Side-chain substitutions in a minibinder against a DUF393 protein

The target is a DUF393 domain-containing protein from Thermoprotei.

Target sequence: MRSVLEVEVKDPAVIETLRSINSPTLFYDNYCRLCYRFAKAIWKLSRGRIAVVGMYSKEAGWLRSLMDLKTFSSVSWFVVPGKDIIYGGRSSIIPIVKEILIGLVKGGGNEFKDPMPTTCSEILPCGGIKGFIYRTIHILIKSHKVKLLYH

Starting sequence of the 90-residue minibinder: DGGKMKEANELIDEIIGYMNEAMRIEKLMKEADEDDEDYLESLYEEVKKKLYRKLDEFFRVYDKLKSKENKKEIIIELLIKMAKAVAAAL

Computed backbone of the complex, before any changes:
């Protein structure tokens, strides 16, 4: 599994979605309570600049279509407007911090309305300090970049 | 809790070692030819299994600690070492 995956994007609907993205967007595991808490914290720290979308929502369908399920489900994803690289897992740390800092200055208009998940759909523990440690390690030991090739 | 705290700290060091190994293998995958990619993925998965096994061992020792202060201390130590390992890998 390569750390940089090149994906040719031919679907006009996906291209339109990519061009319409106006905010840095974090795609988080919306079946993981701890991942939800991380996403909410990031949104709040950025003063609403970073949009937050569930990985398994309809809104994330275009992103799921770009890669195999194993790769997609392995990490959270971060998309920055105007960039042709999508950051997964550890590689998203620096871009997320940059966008938080910008959000502290500029603010943003994104709302965070997602409900807290009631299920745990992963093979790792989901709750308590044990769940926090396992999931934090799971995210941090993996790094992906997806290079988008239009045409 | 003295003996158990020593055991927990040793497990933390092993956990951090496996984390570092996993991140090192990932870096090698960035530079690998197509032929080496499957081999490196196999090594990565093997290290990941060992890492989670050590986490299981750590929490078994953690659960046996009697002092809430010792529980807090050992978790803080793990979190600090995790943060240092990731920062070094960035």
């Amino acid at each position: 599994m390569r750390s940089v995956l090149e994906v040719e994007v031919k679907d006009p609907a996906v291209i339109e979605t990519l061009r319409s993205i106006n905010s840095p967007t974090l795609f988080y595991d919306n079946y993981c309570r701890l991942c939800y808490r991380f996403a909410k914290a990031i949104w709040k720290l950025s003063r609403g600049r970073i949009a937050v979308v569930g990985m398994y929502s309809k809104e994330a369908g275009w992103l799921r279509s770009l890669m195999d399920l194993k790769t997609f489900s392995s990490v959270s994803w971060f998309v920055v407007p105007g960039k042709d690289i999508i950051y997964g897992g550890r590689s998203s740390i620096i871009p997320i911090v940059k966008e938080i800092l910008i959000g502290l200055v500029k603010g943003g208009g994104n709302e965070f309305k997602d409900p807290m998940p009631t299920t745990c759909s992963e093979i790792l523990p989901c709750g308590g300090i044990k769940g926090f440690i396992y999931r934090t390690i799971h995210i941090l030991i993996k790094s992906h970049k997806v290079k988008l090739l239009y045409h | 809790d003295g003996g158990k705290m020593k055991e927990a700290n040793e497990l933390i060091d092993e956990i951090i070692g496996y984390m570092n190994e996993a991140m090192r293998i990932e870096k090698l995958m960035k530079e690998a030819d197509e032929d080496d990619e499957d081999y490196l993925e196999s090594l990565y998965e093997e290290v990941k299994k060992k890492l989670y096994r050590k986490l299981d061992e750590f929490f078994r020792v953690y659960d046996k600690l009697k002092s809430k202060e010792n529980k807090k201390e050992i978790i803080i130590e793990l979190l600090i070492k995790m943060a240092k390992a990731v920062a070094a890998a960035l």

All structures and binding outcomes described here come from computation, not from experiment.

The first round introduces Glu37→Tyr in helix 2 of the binder, where the glutamate touches target Met1 and hydrogen-bonds to the backbone of Met1 and Arg2. The substitution is predicted to be tolerated but brings no gain, so the parent sequence, the best design so far, is unchanged. Tyrosine finds no stable partner, suggesting that those bonds contribute little.

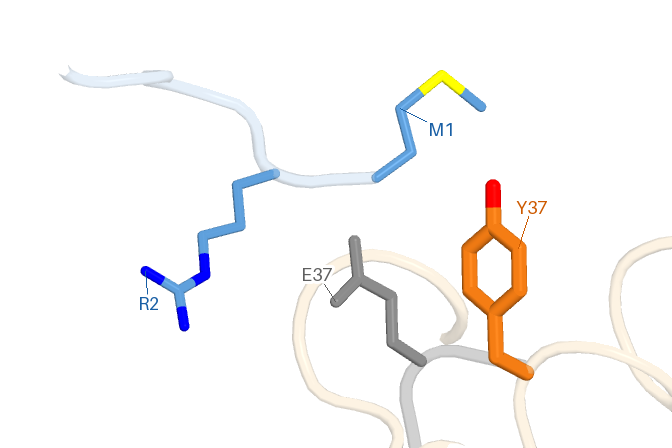
Glu37→Tyr beside target Met1 and Arg2, with the old side chain gray, the new one orange and target residues blue. Throughout, dashed lines are the polar contacts of just the one model drawn; a bond that most other predictions lack is treated as absent in the text.

Round 2 makes Ile75→Pro in helix 3, where the isoleucine rests against target Ile129. The modelled interface deteriorates, and isoleucine stays. Proline makes no lasting contact, while binder Tyr62 and Leu78 lose target Ile129 and Ile133, respectively. Lacking a backbone amide hydrogen, proline may disturb the helix as well as remove nonpolar surface.

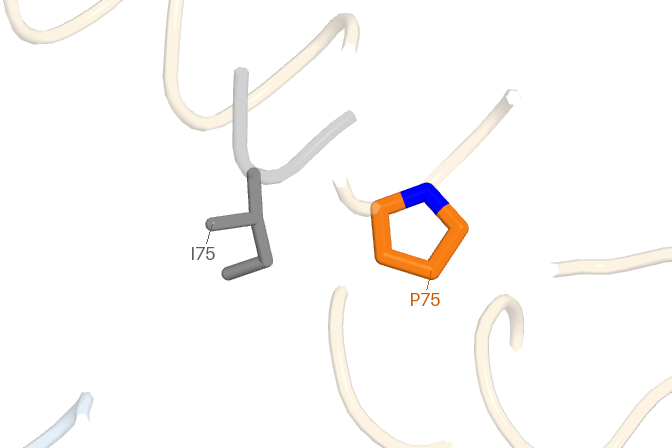
Ile75→Pro, with the old binder laid onto the new pose and no target residue near enough to draw.

Round 3 combines Glu37→Tyr/Lys54→Arg in helix 2, replacing the glutamate at the target's N-terminus and a lysine with no steady target contact. Predicted affinity is essentially unchanged, and neither substitution is kept. Tyr37 now touches target Met1, apparently to little effect, while Arg54 preserves the charge at a position that remains unengaged.

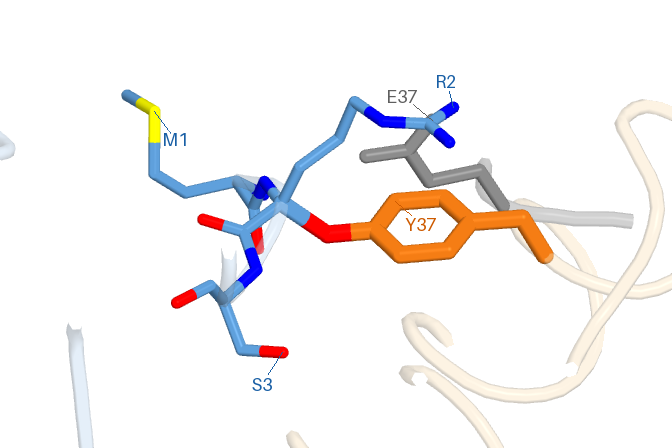
Glu37→Tyr with target Met1, Arg2 and Ser3.

Round 4 alters helix 1 with Glu26→Phe/Lys30→Gly. The glutamate forms a salt bridge with target Arg90, lies against Lys142 and Ser143 and hydrogen-bonds to the latter's backbone; the lysine touches target Ser3. The variant is predicted to bind better and becomes the parent sequence. Phe26 sits among target Met1, Ser3, Lys142, Ser143 and His144, whereas Gly30 only grazes Arg2 and Ser3. A broad ring spanning two target segments may outweigh the lost polar bonds, although neither substitution is tested alone.

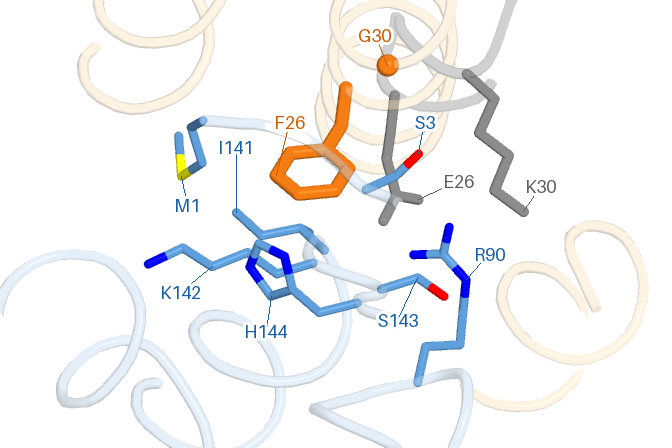
Glu26→Phe/Lys30→Gly with target Met1, Ser3, Arg90 and Ile141 through His144.

Round 5 tests Gly30→Gln, restoring a side chain where glycine skims target Arg2 and Ser3. The result is computed to be neutral, and glycine remains. Glutamine contacts target Ser3 and hydrogen-bonds to the Ser143 backbone, but binder Phe26 loses Ser3 and Glu37 loses a salt bridge to Arg2. The gains and losses may cancel.

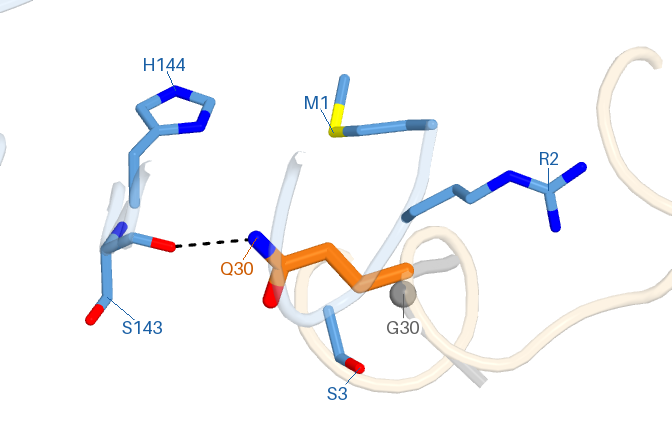
Gly30→Gln with target Met1, Arg2, Ser3, Ser143 and His144.

In round 6, Glu37→Lys reverses the charge of the residue that pairs with target Arg2 in the parent sequence. Predicted affinity falls, and the substitution is discarded. Lys37 has no persistent contact. Since tyrosine is tolerated here in the starting design, placing a positive charge near Arg2 is a likelier cause than simply removing the glutamate.

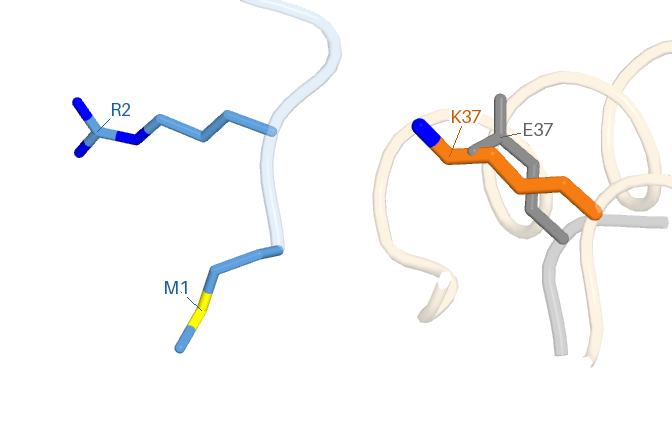
Glu37→Lys with target Met1 and Arg2.

Round 7 makes Gly30→Lys/Glu37→Lys, replacing both the glycine near target Ser3 and the glutamate paired with Arg2. The combination is computed to be unfavorable and is dropped. Lys30 hydrogen-bonds to the backbone of target Ser143, but Lys37 is again unpartnered and Phe26 loses target Met1 and Ser3. The charge reversal alone could explain the decline, leaving the effect of Lys30 uncertain.

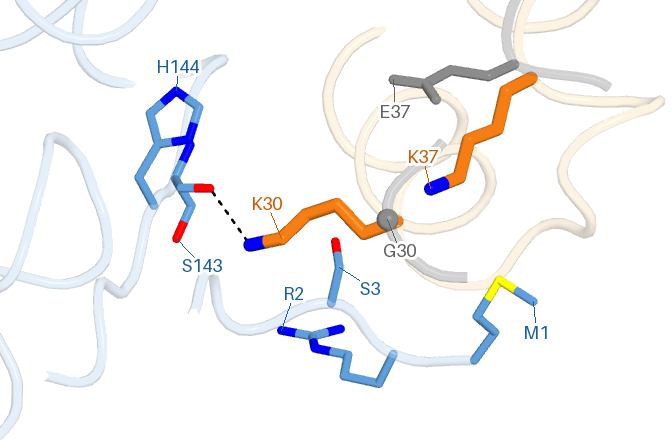
Gly30→Lys/Glu37→Lys with target Met1, Arg2, Ser3, Ser143 and His144.

Round 8 introduces Met23→Val in helix 1, where methionine reaches target Arg90 and Ile141. This design is predicted to bind worse, so methionine is retained. Valine only brushes those residues and Leu140, and binder Val86 and Ala89 also lose Arg90. The short, branched side chain probably cannot span the gap that flexible methionine fills.

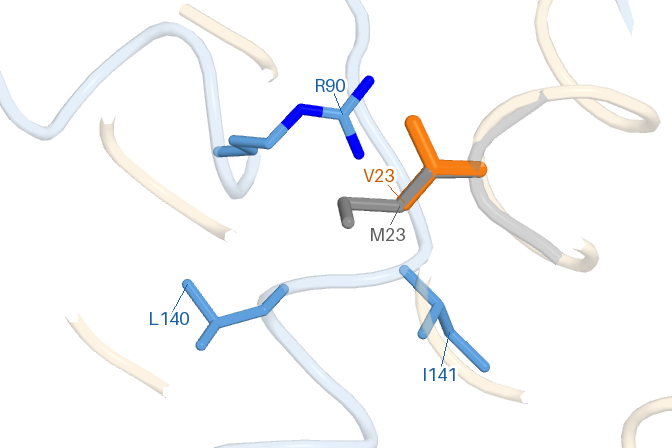
Met23→Val with target Arg90, Leu140 and Ile141.

Round 9 replaces two helix 2 aromatics through Tyr44→Lys/Tyr52→Ala. Tyr44 touches target Met1 and Ile141 and bonds to the Ile141 backbone; Tyr52 lies against target Leu124 and Tyr134 and hydrogen-bonds to His138. The pair is predicted to be damaging and is set aside. Lys44 holds no contact, Ala52 scarcely reaches Tyr134, and binder Phe26 loses several partners. Loss of aromatic packing is a plausible cause, though the cost cannot be divided between the sites.

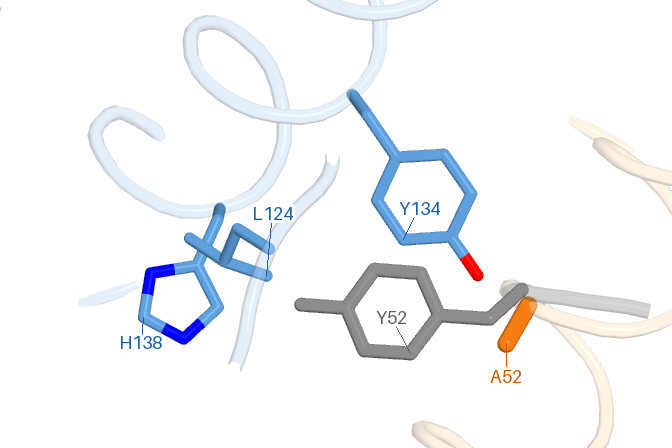
Tyr52→Ala with target Leu124, Tyr134 and His138.

In round 10, Glu34→Ala shortens a helix 2 residue that has no regular partner on the target. The modelled interface holds level, and the parent sequence stands. Alanine is equally unengaged, consistent with a position that contributes little.

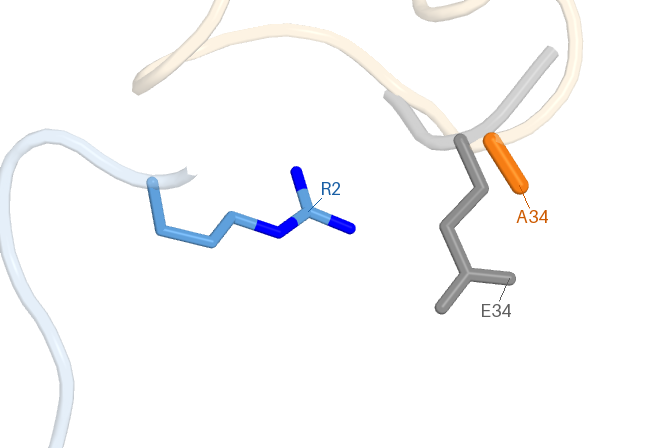
Glu34→Ala with target Arg2.

Round 11 makes Tyr44→Phe, removing the hydroxyl from the ring that touches target Met1 and Ile141 and bonds to the Ile141 backbone. Predicted affinity rises, and Phe44 enters the parent sequence. Its ring lies against target Ile141 and Lys142, while binder Leu79 and Met82 gain contact with Ile133. The hydrogen bond appears dispensable, perhaps because it does not repay the cost of taking the hydroxyl out of water.

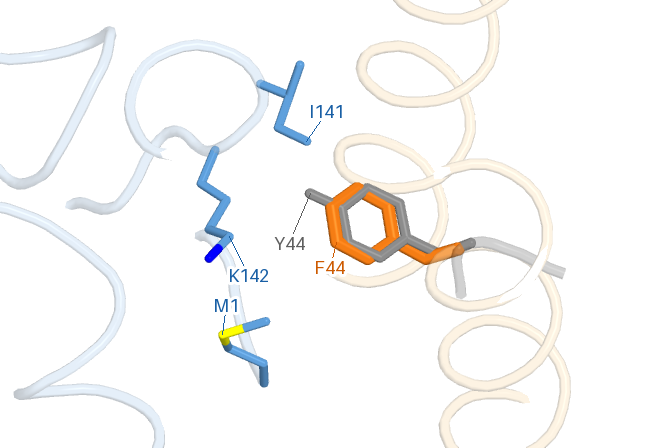
Tyr44→Phe with target Met1, Ile141 and Lys142.

Round 12 tests Lys48→Tyr/Leu90→Trp. Lys48, in helix 2, touches target Ile141 close to the like-charged Lys142; Leu90, at the binder's C-terminus, contacts target Arg90, Ile93 and Ile94. The modelled interface deteriorates sharply, and both are rejected. Tyr48 keeps Ile141 and hydrogen-bonds to target His138, while binder Tyr52 shifts its bond to that histidine's backbone. Trp90 loses Ile93. The bulky indole may fit poorly, or the tyrosines may compete; the round cannot separate these explanations.

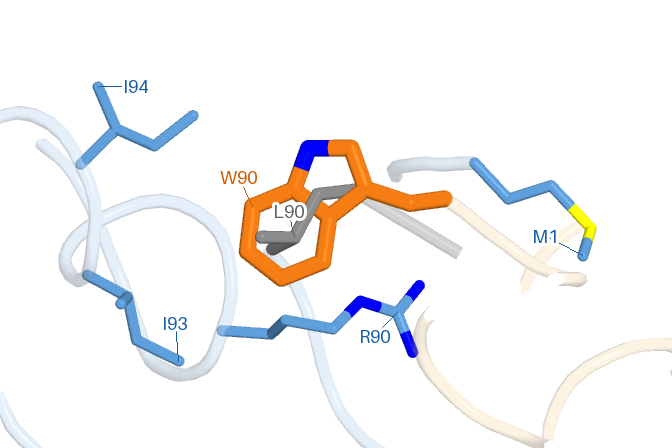
Leu90→Trp with target Met1, Arg90, Ile93 and Ile94.

Round 13 places Val86→Pro in helix 3, where valine meets target Arg90 and Leu140. The variant is predicted to bind far worse and is not carried forward. Proline keeps only Leu140, and binder Met23 and Ala89 also lose Arg90. Distortion near the end of the helix may loosen this whole cluster.

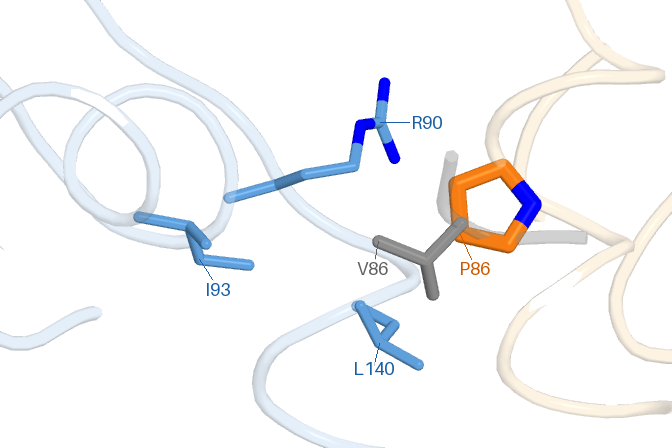
Val86→Pro with target Arg90, Ile93 and Leu140.

In round 14, Leu90→Asn puts a polar residue of similar size where leucine contacts target Arg90, Ile93 and Ile94. Predicted affinity falls steeply, so leucine stays. Asparagine hydrogen-bonds to Arg90 but leaves both isoleucines, suggesting that a polar bond cannot replace hydrophobic cover on this patch.

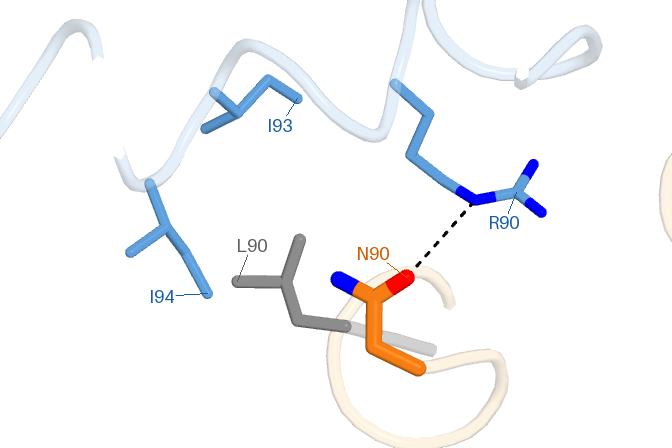
Leu90→Asn with target Arg90, Ile93 and Ile94.

Round 15 introduces Lys27→Asp in helix 1, at a lysine without a stable target contact. The substitution is predicted to be advantageous and joins the parent sequence. Asp27 forms a salt bridge with target Arg90, which also gains a hydrogen bond from the backbone of binder Ala89. The aspartate probably restores the charge pairing that this arginine lost with Glu26, while leaving Phe26 in place.

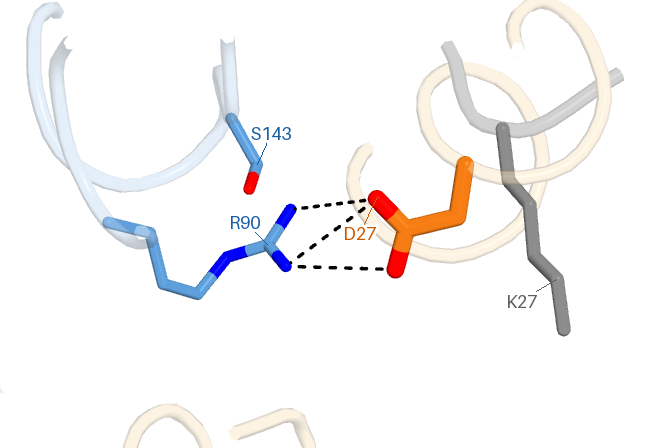
Lys27→Asp with target Arg90 and Ser143.

Round 16 makes Glu37→Ala, at a glutamate that now only lightly touches target Met1, Arg2 and Ser3. Predicted affinity stays about the same, and the substitution is not adopted. Alanine has no steady contact, but binder Glu34 pairs with target Arg2 and the Gly30 backbone bonds to Ser3, which may offset any small loss.

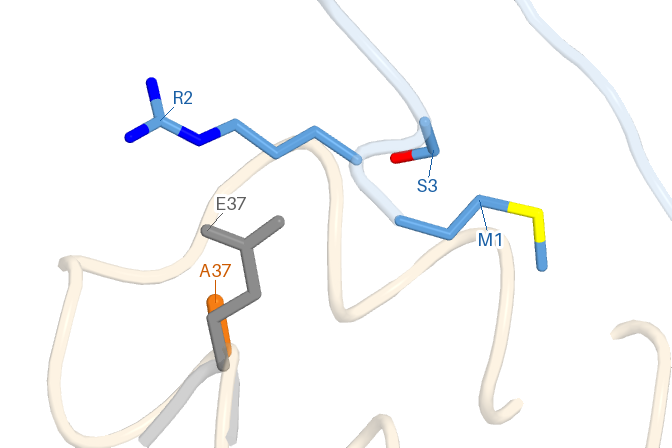
Glu37→Ala with target Met1, Arg2 and Ser3.

The best design is therefore that of round 15, carrying Glu26→Phe/Lys27→Asp/Lys30→Gly/Tyr44→Phe. It is predicted to bind far better than the starting design, and its interface is modelled with confidence.

Final sequence: DGGKMKEANELIDEIIGYMNEAMRIFDLMGEADEDDEDYLESLFEEVKKKLYRKLDEFFRVYDKLKSKENKKEIIIELLIKMAKAVAAAL

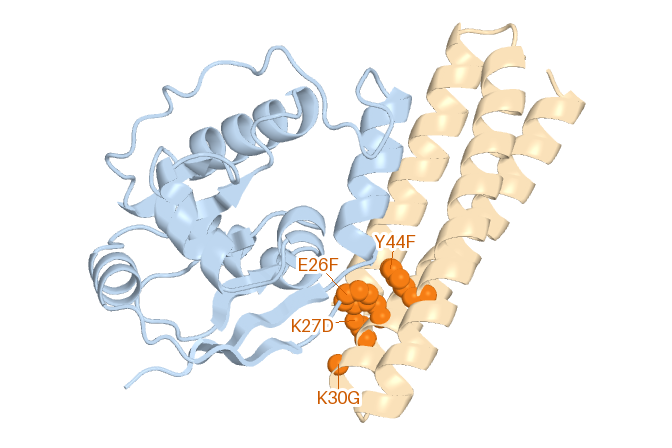
The final complex, with the target pale blue, the binder pale orange and side chains that differ from the start as orange spheres.

Overall, the predictions favor a binder that covers the target's exposed hydrophobic side chains. This calls for a long nonpolar residue at binder position 23, phenylalanine at 44 against target Ile141, and leucine at 90 against target Ile93 and Ile94, with aliphatic residues retained at 75 and 86. Binder Leu51, Tyr52, Leu55, Phe59 and Met82 line the target helix bearing Ile133, Tyr134 and Ile137, although none is tested individually. Beside this core, the models favor aspartate at 27 opposite target Arg90, and phenylalanine at 26 together with glycine at 30, where glutamine is also tolerated.

Binder positions 34 and 37 accept alanine with little predicted effect. The predictions argue against lysine at 37 near target Arg2, a short branched residue at 23, proline at 75 or 86, and removal of both rings at 44 and 52. They also disfavor polar asparagine at binder position 90, and tryptophan there when combined with tyrosine at 48.